Researcher: This site on a Toprim domain-containing protein from a Candidatus Woesearchaeota archaeon sets hydrophobic strand residues among charged helices and polar loops. A binder has to cover the greasy part while compensating the polar groups it strips of water. How does a nanobody manage that?

The target sequence is: MEQLNQLKNLKNDEIIVVEGKNDMRALRKLGIDSSIFLLNNRYKSLVERSESLAKSSRVILLLDTDQKGQELTKQMQNHLKDQGVHVNTKLGKTLLRTAGCRTVESLASVLNKTG

The starting nanobody is: QVQLQESGGGLVQAGGSLRLSCAASERTFSLHAIGWFRQAPGREREFLAQIGRSGKVTYYAESVKDRTTISRDNAKNTVYLEMNNLNADDTGIYFCAASGIIGSSDPSDFDYWGQGTQVTVSS

Backbone model:
């Protein structure tokens, strides 16, 4: 799967953004060792989270594709673009669509890890 | 077998500075964000700072960000913590730790830990 290989081969200053630990665990089961940023933090606003990523060369937003996830993706994309960060939303959307999932945490069970 | 090792602790005068080093194996260093925590007696580990794999993305606890710098030397597989204007509340064991997660201050998000180095601030 082309999208999975792209996520495995990210540069050191490229960061995957997911919502929570279950999403990260799914990606780790798929052999993705790239840096992961978790959006779940009860102490920081979305703006503060985007500022934390401002020095990244590129951010890959990999969030659920339901209505809540789409809104979160749009908000993060807007904040990161305002910071001058290159944002990719297509890779995550394409991966979830091709796998037949709407949630990131389901990816490992659906795709079956191939070692 | 040691994945992370701290050095540079010891006795420091109040108002002075510390510079701690965290040496990592090449594999741990290349795959992880590295953070620093400290633990005073009878307290929980407190997040201080974290630096990402590229060295470009940094996070600091609000309580120390004005006087703390984290940096990364990829050629030496070493992360440094510098902290200025020390006081007695800075006394404790300082740990470096490695995570695949960037931007977390939760100790449970860190997979590998050094053994710690003692820093003692005297008046």
């Amino acid at each position: 799967m082309e999208q999975l290989n792209q996520l495995k081969n990210l540069k050191n200053d490229e960061i995957i953004v997911v919502e929570g630990k279950n999403d990260m665990r799914a990606l780790r089961k798929l052999g993705i060792d790239s840096s992961i940023f978790l959006l779940n933090n009860r102490y920081k606003s979305l703006v503060e989270r985007s500022e934390s990523l401002a020095k990244s060369s590129r951010v890959i937003l990999l969030l659920d594709t339901d209505q809540k996830g789409q809104e979160l993706t749009k908000q993060m994309q807007n904040h990161l673009k305002d910071q001058g960060v290159h944002v990719n939303t297509k890779l995550g959307k394409t991966l979830l669509r091709t796998a037949g999932c709407r949630t990131v945490e389901s990816l490992a069970s659906v795709l079956n890890k191939t070692g | 077998q040691v994945q992370l090792q701290e050095s540079g602790g010891g006795l420091v005068q109040a108002g002075g500075s510390l510079r701690l080093s965290c040496a990592a194996s090449e594999r741990t260093f290349s795959l992880h964000a590295i953070g620093w925590f400290r633990q005073a007696p009878g307290r929980e580990r407190e997040f201080l700072a974290q630096i990402g794999r590229s060295g470009k993305v940094t996070y600091y606890a609000e309580s120390v960000k004005d006087r703390t710098t984290i940096s990364r030397d990829n050629a030496k597989n070493t992360v440094y913590l510098e902290m200025n204007n020390l006081n007695a509340d800075d006394t404790g064991i300082y740990f470096c730790a490695a995570s695949g997660i960037i931007g977390s201050s939760d100790p449970s998000d860190f997979d590998y830990w050094g053994q710690g180095t003692q820093v003692t601030v005297s008046s």

Modeller: The structures and binding effects discussed here are all predicted, not measured. Numbering runs sequentially along each chain, without an antibody scheme. Initially, the binder's CDR3 lies against the target strand around Ile36, while CDR2 reaches the target's Asn12, Asp13 and Lys55.

Researcher: What happens with L31R/I102M, in CDR1 and CDR3?

Modeller: Predicted binding is stronger, and this mutant becomes the parent sequence. Binder Leu31 only grazes target Asp33, and Arg31 finds no stable partner here. Met102 keeps isoleucine's packing against target Phe37 and backbone hydrogen bonding to Ile36, gives up Ile15, and extends the backbone pairing to Leu38. The pose shifts, moving binder Arg53 from target Asn12 to Ser35. Longer strand pairing may help, but neither edit can take the credit alone.

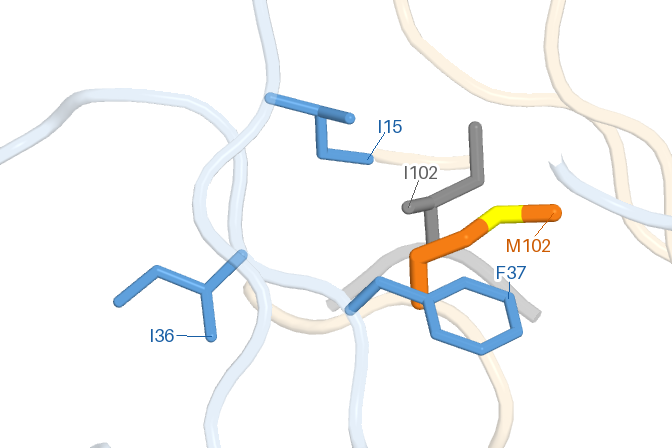
I102M beside target Ile15, Ile36 and Phe37, with the old side chain gray, the new one orange and target residues blue. Each close-up shows one of several predicted models, with close polar atoms joined by dashes; the text counts only contacts that most of the models share.

Researcher: What about R53Y, in CDR2?

Modeller: It is computed to be strongly unfavorable. Binder Arg53 hydrogen-bonds to target Ser35 and the backbone of Asp33. With tyrosine, the nanobody cannot be placed reliably. A rigid ring probably cannot reproduce arginine's flexible reach and spread of hydrogen-bond donors.

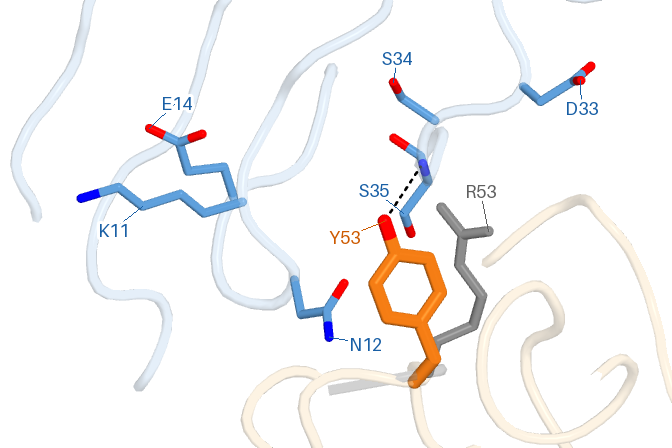
R53Y with target residues including Asn12, Asp33 and Ser35.

Researcher: And S104A, in CDR3?

Modeller: It is expected to reduce affinity. Serine just brushes target Leu38, and alanine makes no lasting contact. Binder Asp109 stops packing against target Lys21, although binder Lys56 gains a salt bridge to target Asp13 and binder Met102 reaches target Ile15. These mixed changes do not explain the loss.

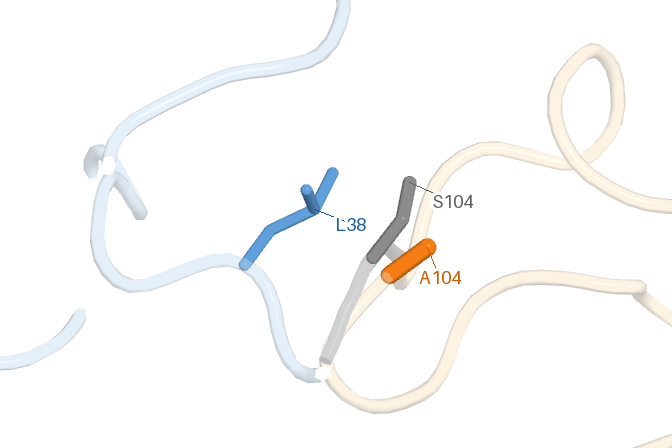
S104A beside target Leu38.

Researcher: How does T58R, in CDR2, fare?

Modeller: Predicted binding is much weaker. The backbone of binder Thr58 hydrogen-bonds to target Ser52, which arginine merely skims. Threonine's branched side chain favors an extended backbone, so it may hold this segment in position for that bond.

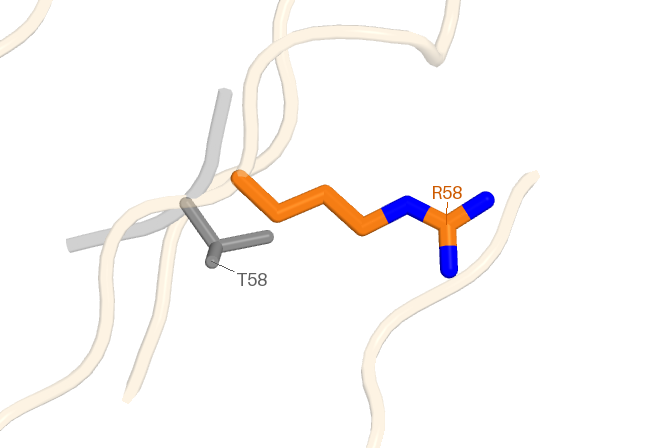
T58R, with no target residue near enough to be drawn.

Researcher: What does K56Y do in the same loop?

Modeller: This edit is computed to be unfavorable. Lysine rests against target Lys55, whereas tyrosine lies against target Asp13. Binder Ser54 trades its own Asp13 contact for a hydrogen bond to the target's Asn12 backbone. An uncharged ring may suit this acidic neighborhood less well than lysine does.

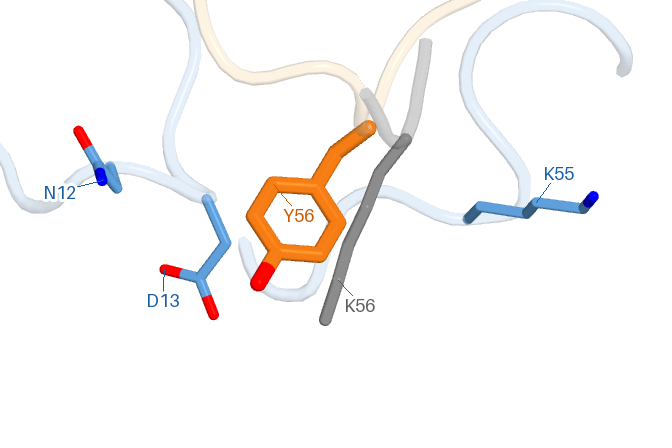
K56Y among target Asn12, Asp13 and Lys55.

Researcher: And the CDR2 pair R53Y/S54T?

Modeller: Together they are expected to reduce affinity sharply. In the parent sequence, these positions meet target Asp33, Ser35 and Asp13, but the mutant has no dependable pose. R53Y alone behaves similarly, so threonine offers no rescue, and its own effect is unknown.

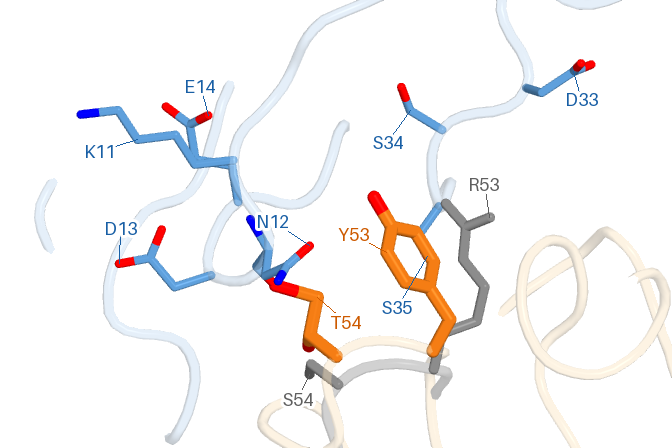
R53Y/S54T with target residues including Asp13, Asp33 and Ser35.

Researcher: What about R53F?

Modeller: Predicted binding is far weaker, with no trustworthy placement. Phenylalanine's side chain cannot donate the hydrogen bonds that arginine offers target Asp33 and Ser35. This suggests that tyrosine's hydroxyl is not the main difficulty in R53Y.

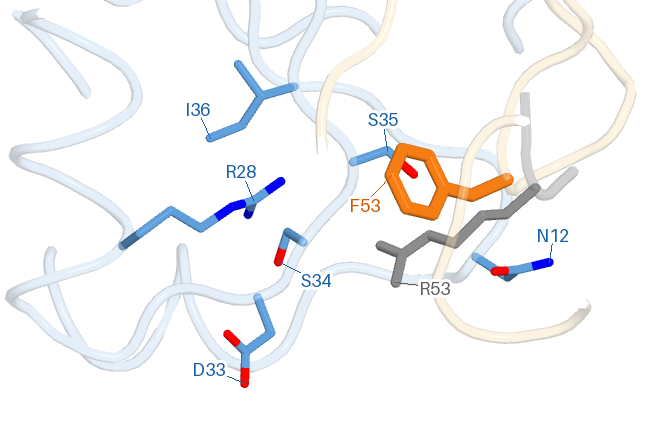
R53F laid onto the parent sequence's pose, near target Arg28, Asp33 and Ser35.

Researcher: What comes of G100D, in CDR3?

Modeller: It is expected to enhance affinity, and it joins the parent sequence. Binder Gly100 hydrogen-bonds to target Arg28 through its backbone. Aspartate keeps that bond and adds a salt bridge to the same arginine. The charge pairing plausibly outweighs the accompanying costs: binder Arg53 now sits near the like-charged target Arg28, and binder Gly103 loses its backbone bond to target Asn41.

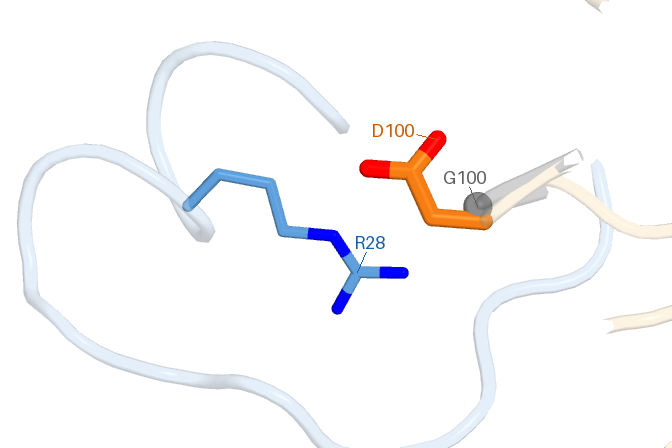
G100D beside target Arg28.

Researcher: How does R53N behave on that background?

Modeller: It is computed to be highly unfavorable. Asparagine removes the repulsion with target Arg28 and hydrogen-bonds to target Ser35, but lacks arginine's bond to the Asp33 backbone. The pose shifts, and binder Ser54, Lys56 and Val57 lose packing against target Asp13, Lys55 and Leu53, respectively. Polarity alone seems insufficient, and arginine's length or charge may keep CDR2 seated.

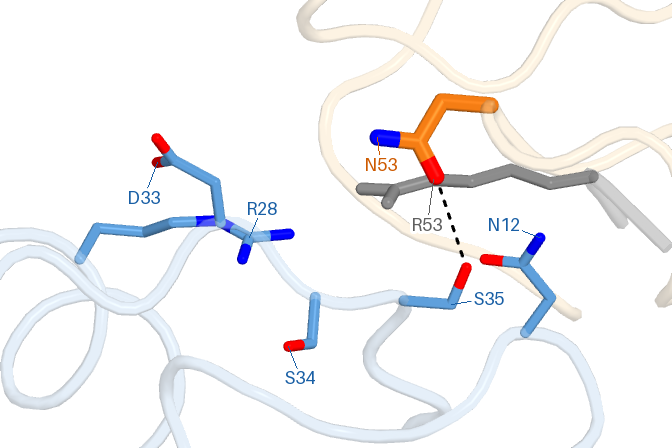
R53N with target residues including Arg28, Asp33 and Ser35.

Researcher: And R31N/D106A, in CDR1 and CDR3?

Modeller: Predicted binding is weaker. In the current parent sequence, binder Arg31 forms a salt bridge with target Asp33, as binder Asp106 does with target Lys21. Neither neutral replacement holds a contact. Lost charge pairing is the likely cause, though the cost cannot be divided between the edits.

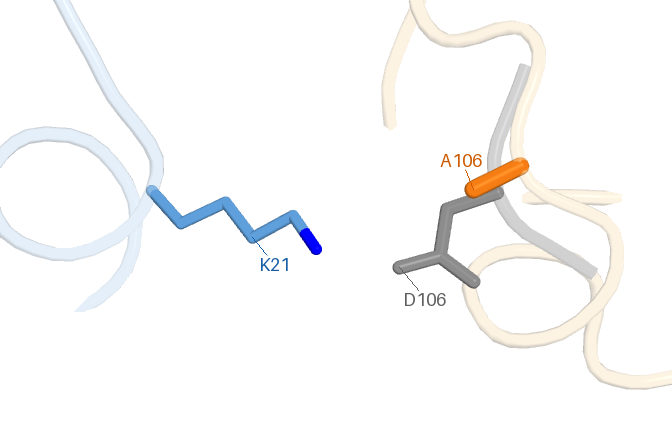
D106A beside target Lys21.

Researcher: What does R53Y do with binder Asp100 present?

Modeller: It is again expected to reduce affinity greatly. Arginine bonds to the target's Asp33 backbone, while the tyrosine mutant settles into no reliable arrangement. Removing a positive charge near target Arg28 apparently does not compensate.

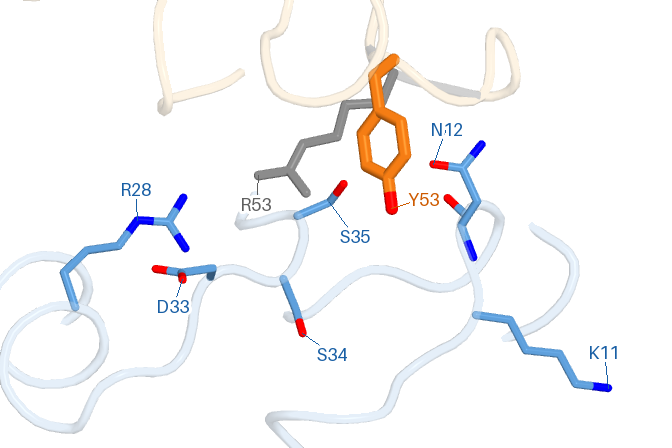
R53Y laid onto the parent sequence's pose, near target Arg28, Asp33 and Ser35.

Researcher: What about M102L, in CDR3?

Modeller: Predicted binding is much weaker. Leucine retains the backbone pairing with target Ile36 and Leu38 and the packing against Phe37, losing only Ile15. That contact alone is a poor explanation, since the original isoleucine also makes it. Unbranched, flexible methionine may simply fit better beside the paired strand.

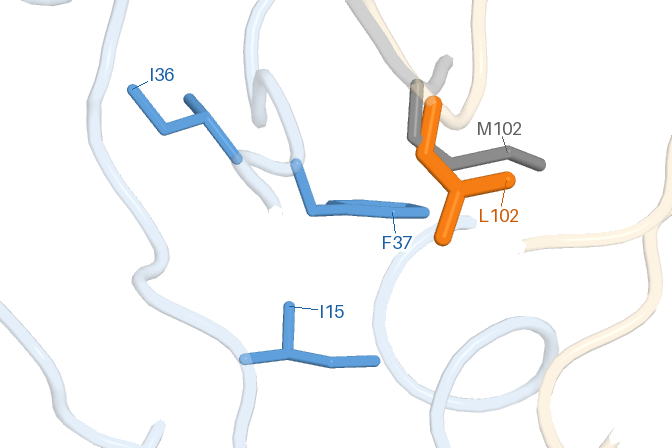
M102L beside target Ile15, Ile36 and Phe37.

Researcher: And T58L, in CDR2?

Modeller: This mutant is computed to be very unfavorable. Threonine's backbone bonds to target Ser52, but with leucine the pose is too uncertain to assign contacts. Like arginine, leucine is larger and lacks threonine's hydroxyl and beta branch, so local backbone shape may again be the issue.

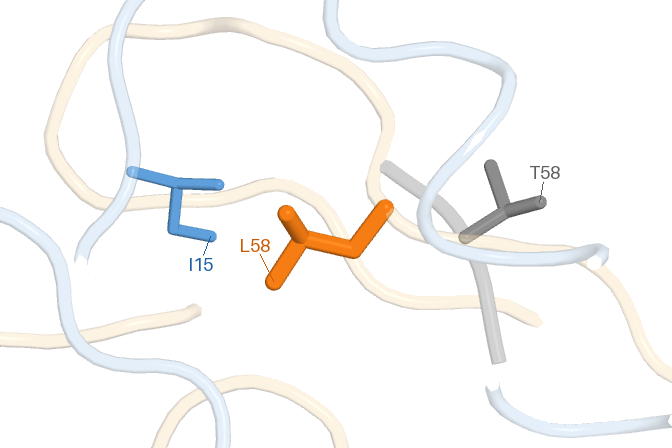
T58L with target Ile15.

Researcher: How does the neighboring Y59S fare?

Modeller: Predicted binding is about the same, and tyrosine stays. Binder Tyr59 hydrogen-bonds to target Asn41 and leans on Lys44, while serine only brushes target Arg49 and Ser52. Binder Gly103 regains its backbone bond to target Asn41, which may offset the loss.

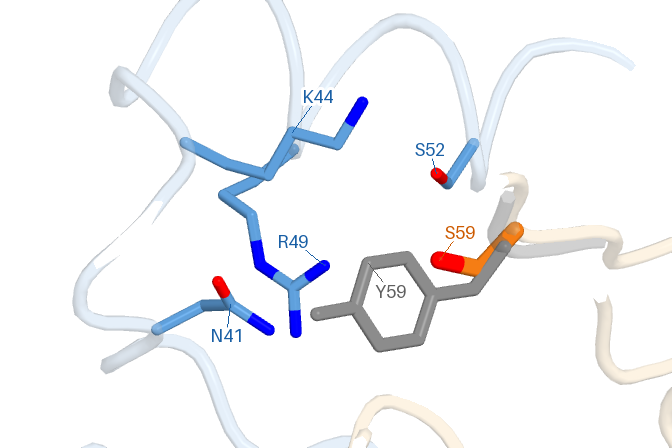
Y59S among target Asn41, Lys44, Arg49 and Ser52.

Researcher: What does S104A do in this parent sequence?

Modeller: It is computed to be unfavorable here too. Serine has no persistent target contact, alanine grazes target Leu38, and binder Asp106 gains a salt bridge to target Arg42. The contacts leave the result unexplained, although serine might support the shape of CDR3.

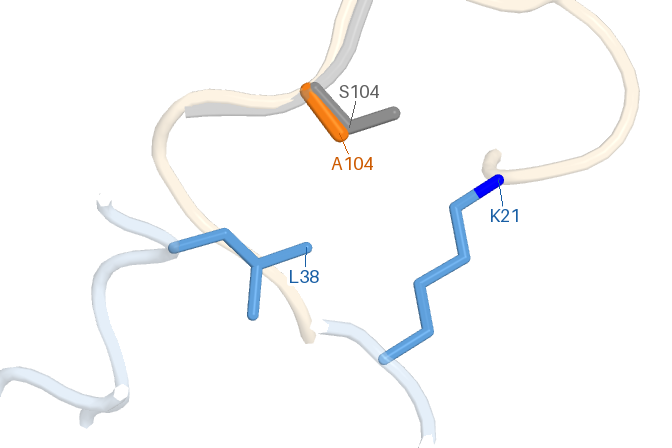
S104A near target Lys21 and Leu38.

Researcher: What about I101V, in CDR3?

Modeller: It is computed to be favorable and is carried forward. Isoleucine packs against target Met24 and Leu38. Valine, one carbon smaller, keeps both and also meets target Ile36, suggesting that it nests more snugly in this hydrophobic patch. The gain comes even though binder Met102 loses contact with target Ile15.

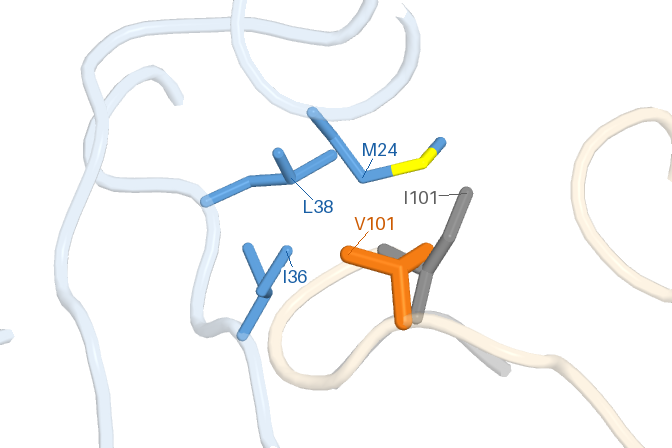
I101V among target Met24, Ile36 and Leu38.

Researcher: And S108K, further along CDR3?

Modeller: Expected affinity is essentially unchanged, so serine stays. It lightly touches target Lys21, whereas lysine finds no steady partner. Binder Asp106 also loses its salt bridge to target Lys21, which suggests that this particular pairing is not essential.

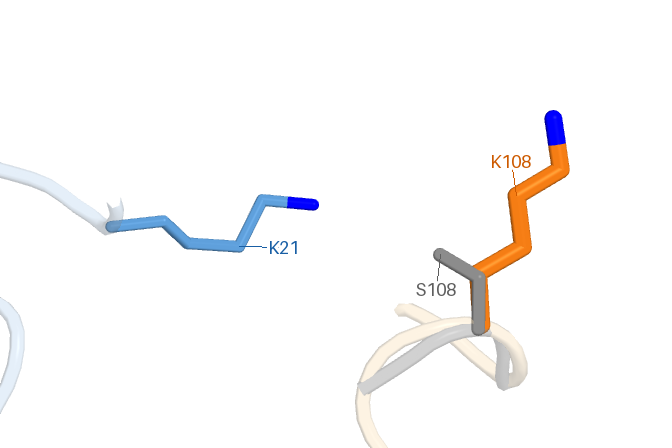
S108K beside target Lys21.

Researcher: Which design comes out best overall?

Modeller: The one carrying L31R/G100D/I101V/I102M. Its predicted binding is far stronger than the starting nanobody's, and its interface is modelled with confidence.

Its sequence is: QVQLQESGGGLVQAGGSLRLSCAASERTFSRHAIGWFRQAPGREREFLAQIGRSGKVTYYAESVKDRTTISRDNAKNTVYLEMNNLNADDTGIYFCAASDVMGSSDPSDFDYWGQGTQVTVSS

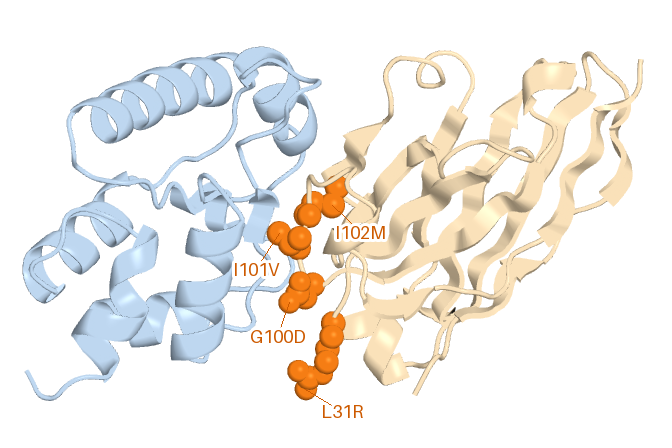
The whole final complex, with the target pale blue, the binder pale orange and side chains that differ from the start as orange spheres.

Researcher: So what does this target want from a binder?

Modeller: The predictions favor a CDR3 that pairs backbone to backbone with target Ile36 and Leu38. Along it, they favor compact, hydrophobic Val101 against the patch around target Met24, and flexible Met102 against target Phe37. Acidic binder residues complement the basic rim, with Asp100 facing target Arg28, and Asp106 and Asp109 facing target Lys21. Of these, only Asp100 has its benefit isolated. Binder Arg31 is retained, but its own contribution is unresolved.

In CDR2, the predictions favor long, hydrogen-bond-donating Arg53 at the target's Asp33 backbone, Lys56 near target Asp13, and small, branched Thr58 with its backbone at target Ser52. Binder positions 59 and 108 tolerate the replacements tried.

The predictions argue against aromatic rings or asparagine at binder position 53, tyrosine at 56, larger side chains at 58, leucine at 102 and alanine at 104. They also disfavor neutralizing positions 31 and 106 together.